# Point mutations in an antibody Fv modelled against a DUF7793 protein

A binder to this site on a DUF7793 domain-containing protein from Flavobacteriaceae faced a mixed chemical problem. It had to cover exposed proline, leucine and isoleucine side chains, mostly on a helical surface, while accommodating the acidic and basic groups around them, which are costly to remove from water without a partner. All structures and binding outcomes here were predicted by computation, and none was measured.

Target sequence: MKAENAYASFEIKEGVLFFIYKEGIDIDLATARKIVSFRLNYQKGKKYPVLCNVNGIRSIDVNARRFLATEGSVLIKAVALVSDTPLSLILSEIFIKGNSPTVPARVCINEKEGMDYLSEFL

Starting Fv: VH: EVQLVQSGAEVKKPGSSVKVSCKASGYTFTEGTISWVRQAPGQGLEWMGEIYPANGDTYYAQKFQGRVTITADESTSTAYMELSSLRSEDTAVYYCARSKRWLGALEYWGQGTLVTVSS VL: NFMLTQPHSVSESPGKTVTISCTRSSGNIGDLYVQWYQQRPGSAPTTVIYRDDERPSGVPDRFSGSIDSSSNSASLTISGLKTEDEADYYCQSLDLTTPERVFGGGTKLTVL

The two are predicted to dock like this:
């Protein structure tokens, strides 16, 4: 079942949670908490590998990155960060390098690469 | 196995333009990006821009914005760099280089193309 | 914007160890990955270190990379120096504001 809010869309397909940020989103800590709360309600206590399309993110502050990499990773088996623009790639690399995510994470340039990675966690 | 083969050396007059080709083989051309990097005689490396052949998106260094055009042809697995309004300081070896991702490591490099701009 | 400063030249004897520095003038070098390229005379560059300290397949383990946040620098270290290591070496980082690839000025390594 597909769901969405002002910040992102969510859909579970083939055992993977597809998470797509909306275009032009600025993420501070308060926004990150709202997004995670919605994701947790959507998952209904079940863990998934997550394919996360980050192309829509314009900015994400340091506190939001720290939160998403740690407490915000609850019920995530692994994450593929789909990043097919220079900005989205840089933001994804900063996220991984600067925050040491508590779950397995990989930067991918497209959905196919992301699904290939996540297949290890089904 | 991955190879990037560039077109031959060129001699150009100031005010003209040059178009250098870069034919890729040994990998899926639409997986990754192609950068263009130049090196003036006795000088260091200078990034000019980068293309993602899967969708044709390009990003250019500010220094070259408006003078450089980078394109790709999927059917021939070939990238092109065109530099217009040439000046003597554009005399350099021009390299193409492949990366798996935008702004990632330039893993494979072409042999270079010498462009000489002289009156 | 920023500069990456490398020593113009370094030299050392075969079998010894050399370290080439790459100092970032503003912003934190540790925020983004640094690559190192080797360019032998008359040849195209090749990658010897990516993501600060990782080696591509085929690059000997005597090549290593590191980051020193206190000096805001990256370093390429080559141990067990061989005459074939004689080359120019370039570091590369990213400018987030544009974004662009930024190369250091290069270091000529001579093996005596």
């Amino acid at each position: 079942m597909k769901a969405e809010n002002a910040y992102a869309s969510f859909e579970i397909k083939e055992g993977v949670l597809f998470f797509i940020y909306k275009e032009g989103i600025d993420i501070d800590l308060a926004t990150a908490r709202k997004i995670v709360s919605f994701r947790l309600n959507y998952q209904k206590g079940k863990k998934y590998p997550v394919l996360c399309n980050v192309n829509g993110i314009r900015s994400i502050d340091v506190n939001a990155r720290r939160f998403l990499a740690t407490e915000g990773s609850v019920l995530i088996k692994a994450v593929a960060l789909v990043s097919d623009t220079p900005l989205s790639l840089i933001l994804s690399e900063i996220f991984i390098k600067g925050n040491s995510p508590t779950v397995p994470a990989r930067v991918c340039i497209n959905e196919k690469e992301g699904m290939d990675y996540l297949s290890e966690f089904l | 196995e991955v190879q990037l083969v560039q077109s031959g050396a060129e001699v150009k007059k100031p005010g003209s333009s040059v178009k250098v080709s870069c034919k890729a083989s040994g990998y899926t051309f639409t997986e990754g990006t192609i950068s263009w990097v130049r090196q003036a005689p006795g000088q260091g490396l200078e990034w000019m821009g980068e293309i993602y052949p899967a969708n044709g998106d390009t990003y250019y260094a500010q220094k070259f914005q408006g003078r450089v055009t980078i394109t790709a042809d999927e059917s021939t697995s070939t990238a092109y760099m065109e530099l217009s309004s040439l000046r003597s300081e554009d005399t350099a070896v021009y390299y193409c280089a492949r990366s798996k991702r935008w702004l990632g490591a330039l893993e494979y490099w072409g042999q270079g193309t010498l462009v000489t701009v002289s009156s | 914007n920023f500069m990456l400063t490398q020593p113009h030249s370094v030299s050392e004897s075969p079998g010894k160890t050399v370290t080439i520095s790459c100092t970032r003038s503003s912003g934190n070098i540790g925020d983004l990955y640094v690559q190192w390229y080797q360019q032998r005379p008359g040849s195209a560059p090749t990658t010897v270190i990516y993501r600060d300290d990782e080696r591509p397949s085929g690059v000997p383990d005597r090549f290593s990379g590191s980051i020193d946040s206190s000096s805001n620098s990256a370093s390429l270290t080559i141990s067990g120096l061989k005459t074939e290591d004689e080359a120019d070496y370039y570091c590369q980082s990213l400018d987030l504001t544009t974004p662009e690839r930024v190369f250091g000025g290069g270091t000529k390594l001579t093996v005596l």

Residues were numbered sequentially along each chain, not by an antibody convention, with binder residues marked VH or VL. Each mutant was made from and compared with the working design, the best variant up to that point.

## VH Y52→L

The modelled interaction got weaker with VH Y52→L in CDR-H2. The tyrosine had rested against target I109, whereas the leucine mutant could not be placed reliably on the target. Hydrophobic character alone was apparently insufficient here, and the starting Fv remained the working design.

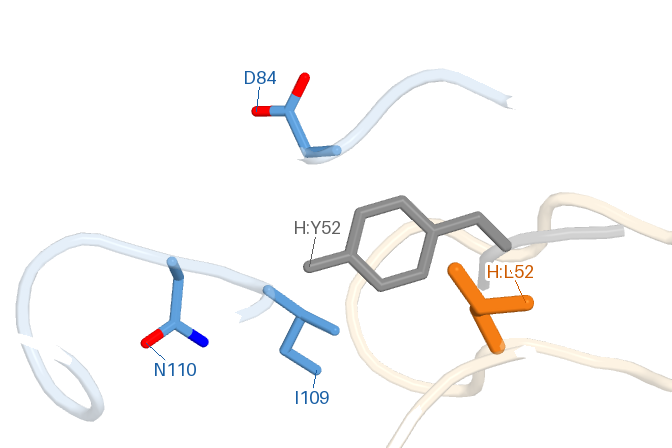
VH Y52→L is shown with the old side chain in gray, the new one in orange and target D84, I109 and N110 in blue. In every panel, a dashed line is a polar contact in that particular model; the text counts only contacts that most of the models share.

## VL Y33→K

VL Y33→K, in CDR-L1, was predicted to be harmful and was set aside. The ring had lain against target E93 and K97, and no dependable complex emerged without it. Lysine might have paired with the glutamate, but losing a flat packing surface and placing a positive charge near target K97 probably counted for more.

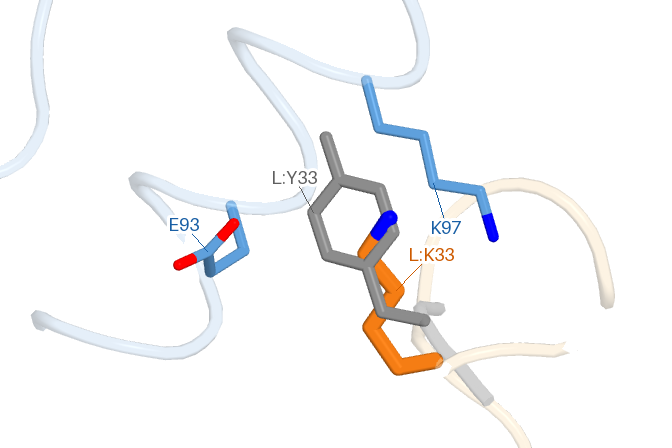
VL Y33→K is shown beside target E93 and K97.

## VH R101→L

Computed binding went down with VH R101→L in CDR-H3, so arginine stayed. It had touched target L89 and I109, hydrogen-bonded to the V107 backbone and formed a salt bridge with E113. The mutant's placement was uncertain, but leucine could offer only the nonpolar part of this chemistry, suggesting that some polar capacity mattered.

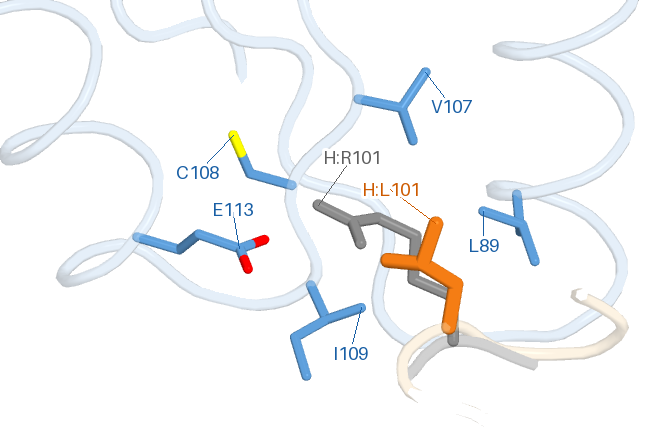
VH R101→L is overlaid on the earlier design's pose, with target L89, V107, C108, I109 and E113.

## VL L94→R

The CDR-L3 mutant VL L94→R was predicted to bind worse and was dropped. Although the leucine had only grazed target I90, its replacement left the binding mode unresolved. So slight a contact did not readily explain the loss, though a long, charged side chain may have fitted poorly within the loop.

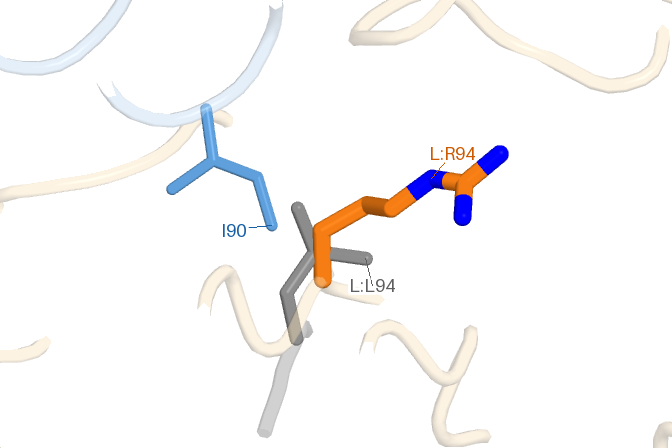
VL L94→R is superimposed on the earlier design's pose near target I90.

## VH Y52→F

With VH Y52→F, computed binding fell, and tyrosine was retained. Phenylalanine preserved the ring that had met target I109, yet gave no trustworthy bound structure. This pointed to a role for the polar hydroxyl, as the leucine result also allowed, although the starting contacts showed no hydrogen bond to account for it.

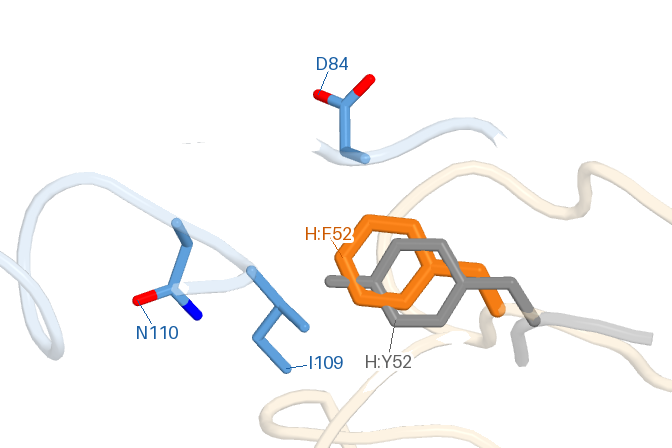
VH Y52→F is drawn with target D84, I109 and N110.

## VH W102→V

VH W102→V in CDR-H3 weakened the modelled interaction and was not kept. Tryptophan had spread across target D84, T85, P86 and L89 and hydrogen-bonded to the D84 backbone. The mutant had no well-defined position on the target, plausibly because valine could neither span that surface nor donate a side-chain hydrogen bond.

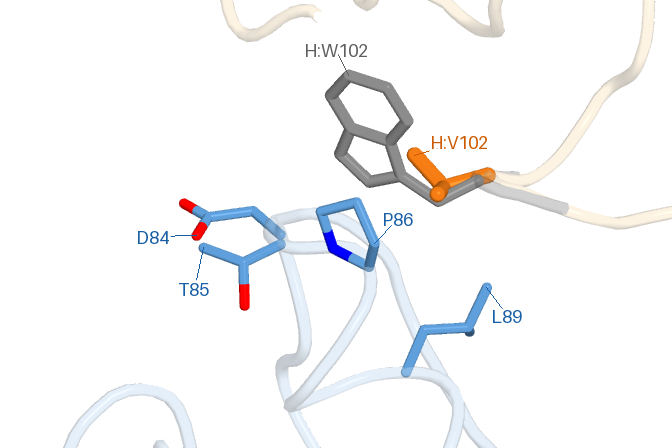
VH W102→V is laid onto the earlier design's pose beside target D84, T85, P86 and L89.

## VL L32→I

The CDR-L1 mutation VL L32→I was predicted to be harmful, leaving the working design unchanged. Leucine had contacted target I94 while its backbone hydrogen-bonded to target K97. The isoleucine complex was too uncertain to interpret, but moving the branch point nearer the backbone may have disturbed both interactions despite the unchanged size.

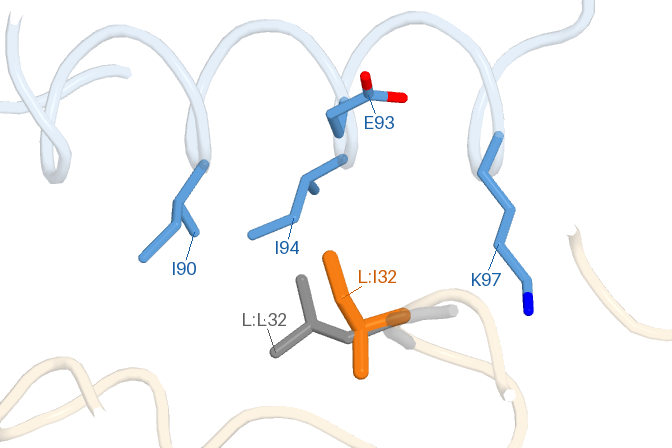
VL L32→I appears with target I90, E93, I94 and K97.

## VL P99→V

Computed binding went up with VL P99→V in CDR-L3, and this mutant became the working design. Valine lay against target P86 and I90 just as proline had, so the contacts alone did not explain the gain. Releasing proline's backbone constraint may have let the loop settle more comfortably on the same hydrophobic patch.

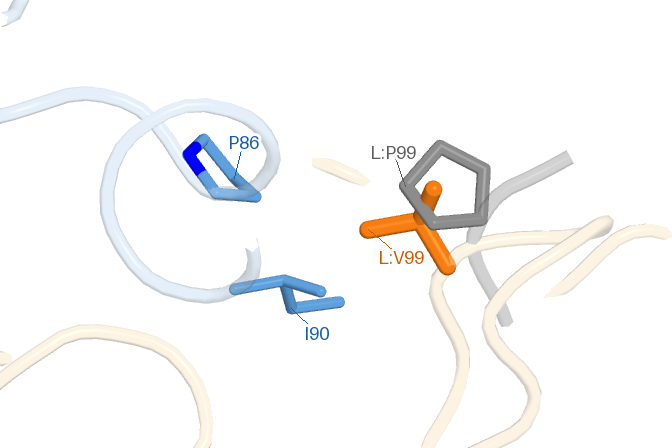
VL P99→V is shown next to target P86 and I90.

## VH R101→N

In the design now carrying VL V99, VH R101→N was predicted to be harmless but gave no clear advantage and was not adopted. Arginine had contacted target L89, V107 and I109, with a hydrogen bond to the V107 backbone and a salt bridge to E113. Asparagine kept the L89 contact and bonded to the target I109 backbone instead, which may have offset what was lost.

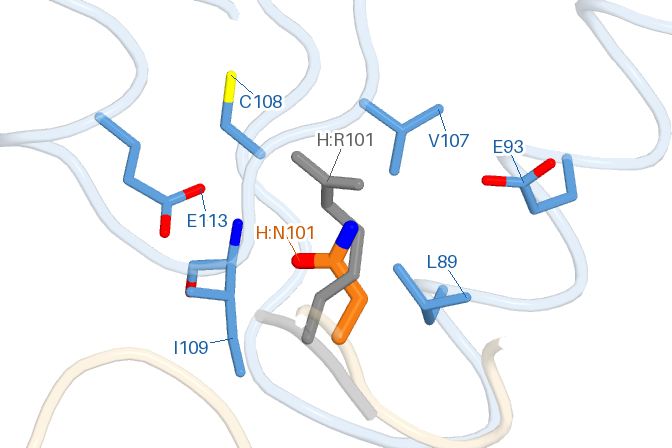
VH R101→N is drawn among target L89, E93, V107, C108, I109 and E113.

## VH R101→Y

VH R101→Y left computed binding about the same, so arginine again remained. Tyrosine covered target L89 and I109 without arginine's hydrogen bond or salt bridge, and a separate salt bridge from VL R51 to target E93 also disappeared. The pairing with target E113 therefore seemed dispensable. Both tolerated replacements had a polar group that leucine lacked, although leucine had been tested before VL P99→V, making the comparison imperfect.

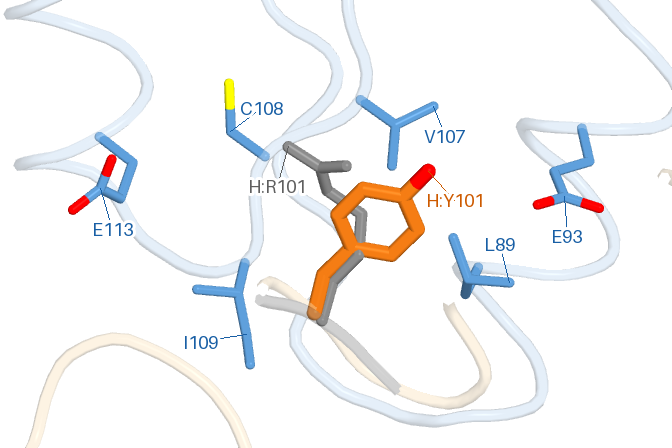
VH R101→Y is shown with target L89, E93, V107, C108, I109 and E113.

## VH Y52→K

The VH Y52→K mutant was predicted to bind better and became the working design, retaining VL V99. In the preceding model, tyrosine had touched target I109 and hydrogen-bonded to N110. Lysine instead lay against target D84 and formed a salt bridge with it. Elsewhere, VL L32 gained contact with target I90, while VH W102 lost contact with target I109 and VL R51 lost its salt bridge to target E93.

Together with the leucine and phenylalanine results, this suggested that the position favored a polar tip, with a charge complementary to target D84 worth more than an aromatic ring.

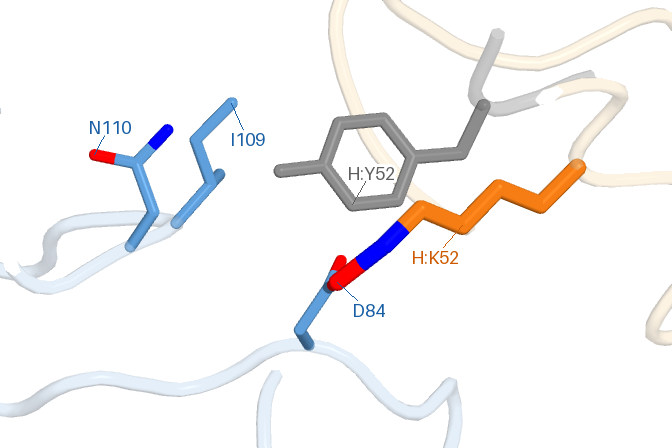
VH Y52→K is pictured beside target D84, I109 and N110.

## VH K100→L

The modelled interaction was essentially unchanged by VH K100→L in CDR-H3, and the mutation was not carried forward. Lysine had only brushed target I109, and leucine made no consistent contact with the target. Added hydrophobicity presumably brought nothing where there was no surface to bury it against.

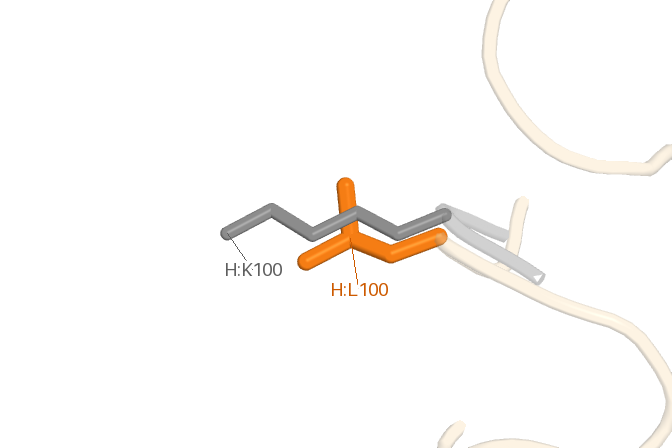
VH K100→L is shown with no target residue near enough to be drawn.

## VH W102→D

Computed binding dropped sharply with VH W102→D, which was rejected. In the working design, tryptophan covered target D84, T85 and P86 and hydrogen-bonded to the D84 backbone. No reliable bound arrangement was found with aspartate, which probably both removed that packing and brought a repelling negative charge close to target D84.

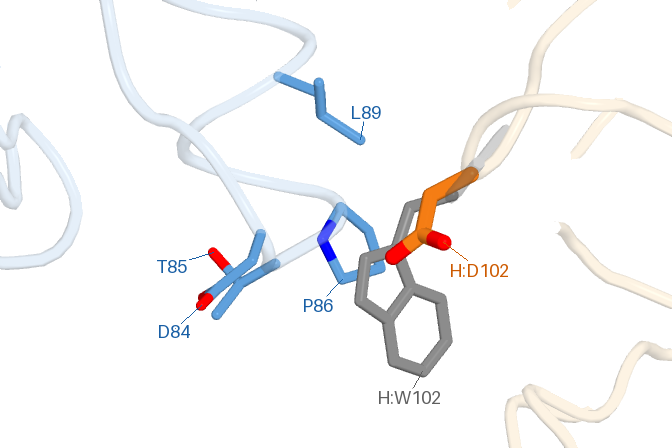
VH W102→D is drawn with target D84, T85, P86 and L89.

## VH W102→T

VH W102→T was predicted to be very harmful, and tryptophan stayed. Its backbone hydrogen bond and packing along target D84 to P86 gave way to a poorly defined complex. Because threonine is neutral, repulsion could not explain every loss at this position. Valine, aspartate and threonine differed in polarity but were all small, implying that the broad indole ring was the important feature.

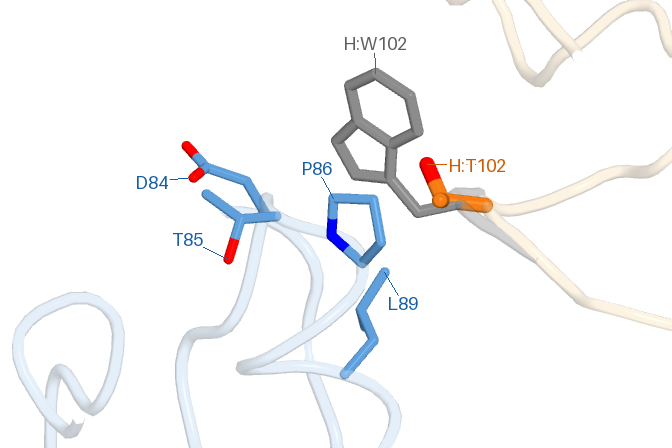
VH W102→T appears alongside target D84, T85, P86 and L89.

## VL D95→F

The modelled interaction became weaker with VL D95→F in CDR-L3, so the mutation was discarded. Aspartate had made marginal contact with target I90, and phenylalanine found no stable partner on the target. Nearby, VL V99 lost a contact with target L87 that was present in the working design, hinting at an indirect effect on loop shape.

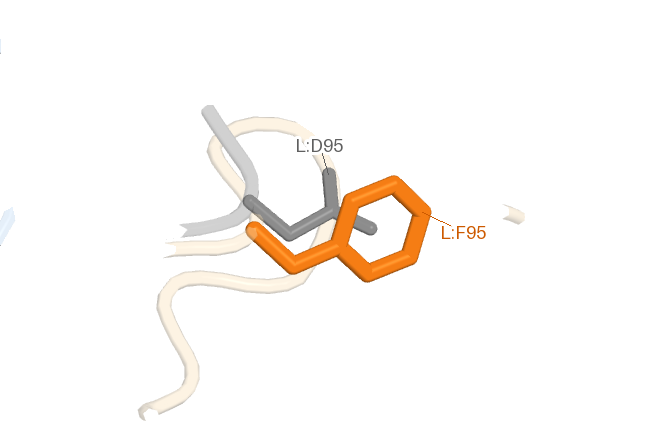
VL D95→F is shown without target residues, none being close enough to draw.

## VL L96→E

VL L96→E, in CDR-L3, was predicted to be helpful and joined the working design. Leucine had contacted target I90 and I94, while glutamate kept only I94 and formed no salt bridge. However, VL L32 gained packing against target E93, and VL Y33 gained a backbone hydrogen bond to the same residue. The benefit may thus have come from a better seating of CDR-L1, with glutamate's methylene groups preserving some packing while its charge remained in water.

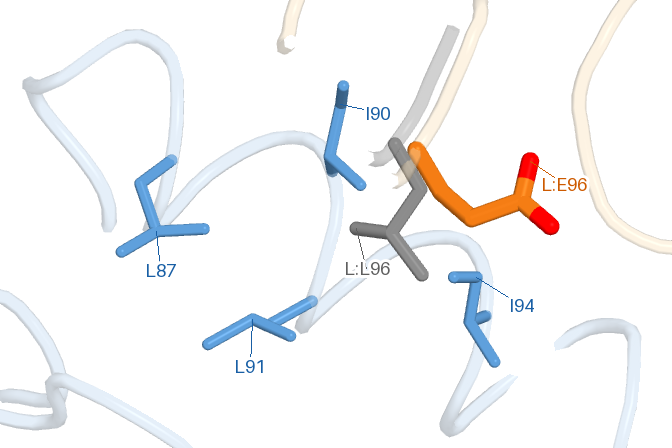
VL L96→E is shown with target L87, I90, L91 and I94.

## VH Y52→K / VL L96→E / VL P99→V

The best design of the series combined VH Y52→K / VL L96→E / VL P99→V. It was predicted to bind far better than the starting Fv, and its interface was modelled with confidence.

Final Fv: VH: EVQLVQSGAEVKKPGSSVKVSCKASGYTFTEGTISWVRQAPGQGLEWMGEIKPANGDTYYAQKFQGRVTITADESTSTAYMELSSLRSEDTAVYYCARSKRWLGALEYWGQGTLVTVSS VL: NFMLTQPHSVSESPGKTVTISCTRSSGNIGDLYVQWYQQRPGSAPTTVIYRDDERPSGVPDRFSGSIDSSSNSASLTISGLKTEDEADYYCQSLDETTVERVFGGGTKLTVL

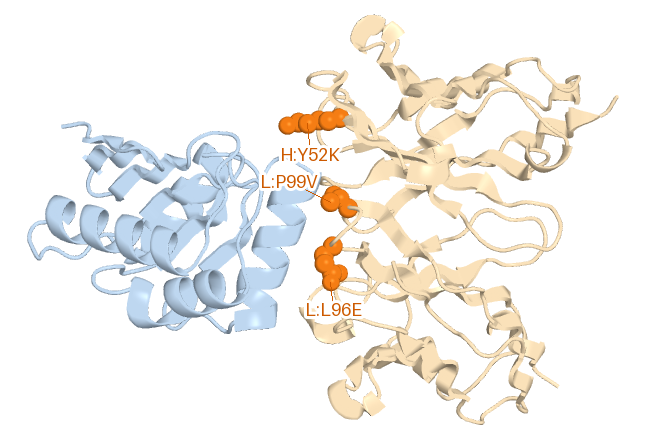
The whole final complex is shown with the target in pale blue, the binder in pale orange and the side chains that differ from the start as orange spheres.

## Side-chain preferences of the site

The predictions favored a hydrophobic center anchored by tryptophan at VH 102, lying across target D84 to P86. Valine was preferred to proline at VL 99, where it finally met target P86, L87 and I90. Leucine was preferred to isoleucine at VL 32, beside target I90, E93 and I94, and tyrosine to lysine at VL 33, against target E93 and K97. VH Y59 and VH L103 added packing on target P86, and VL G30 and VL D52 engaged target K97, although these positions were not varied.

Around that center, the models favored polar side chains: lysine at VH 52 to pair with target D84, glutamate at VL 96, and arginine, asparagine or tyrosine at VH 101. They argued most strongly against small residues at VH 102, and also against purely nonpolar replacements at VH 52 or VH 101. Arginine at VL 94 and phenylalanine at VL 95 were likewise disfavored, even though the residues they replaced had scarcely reached the target.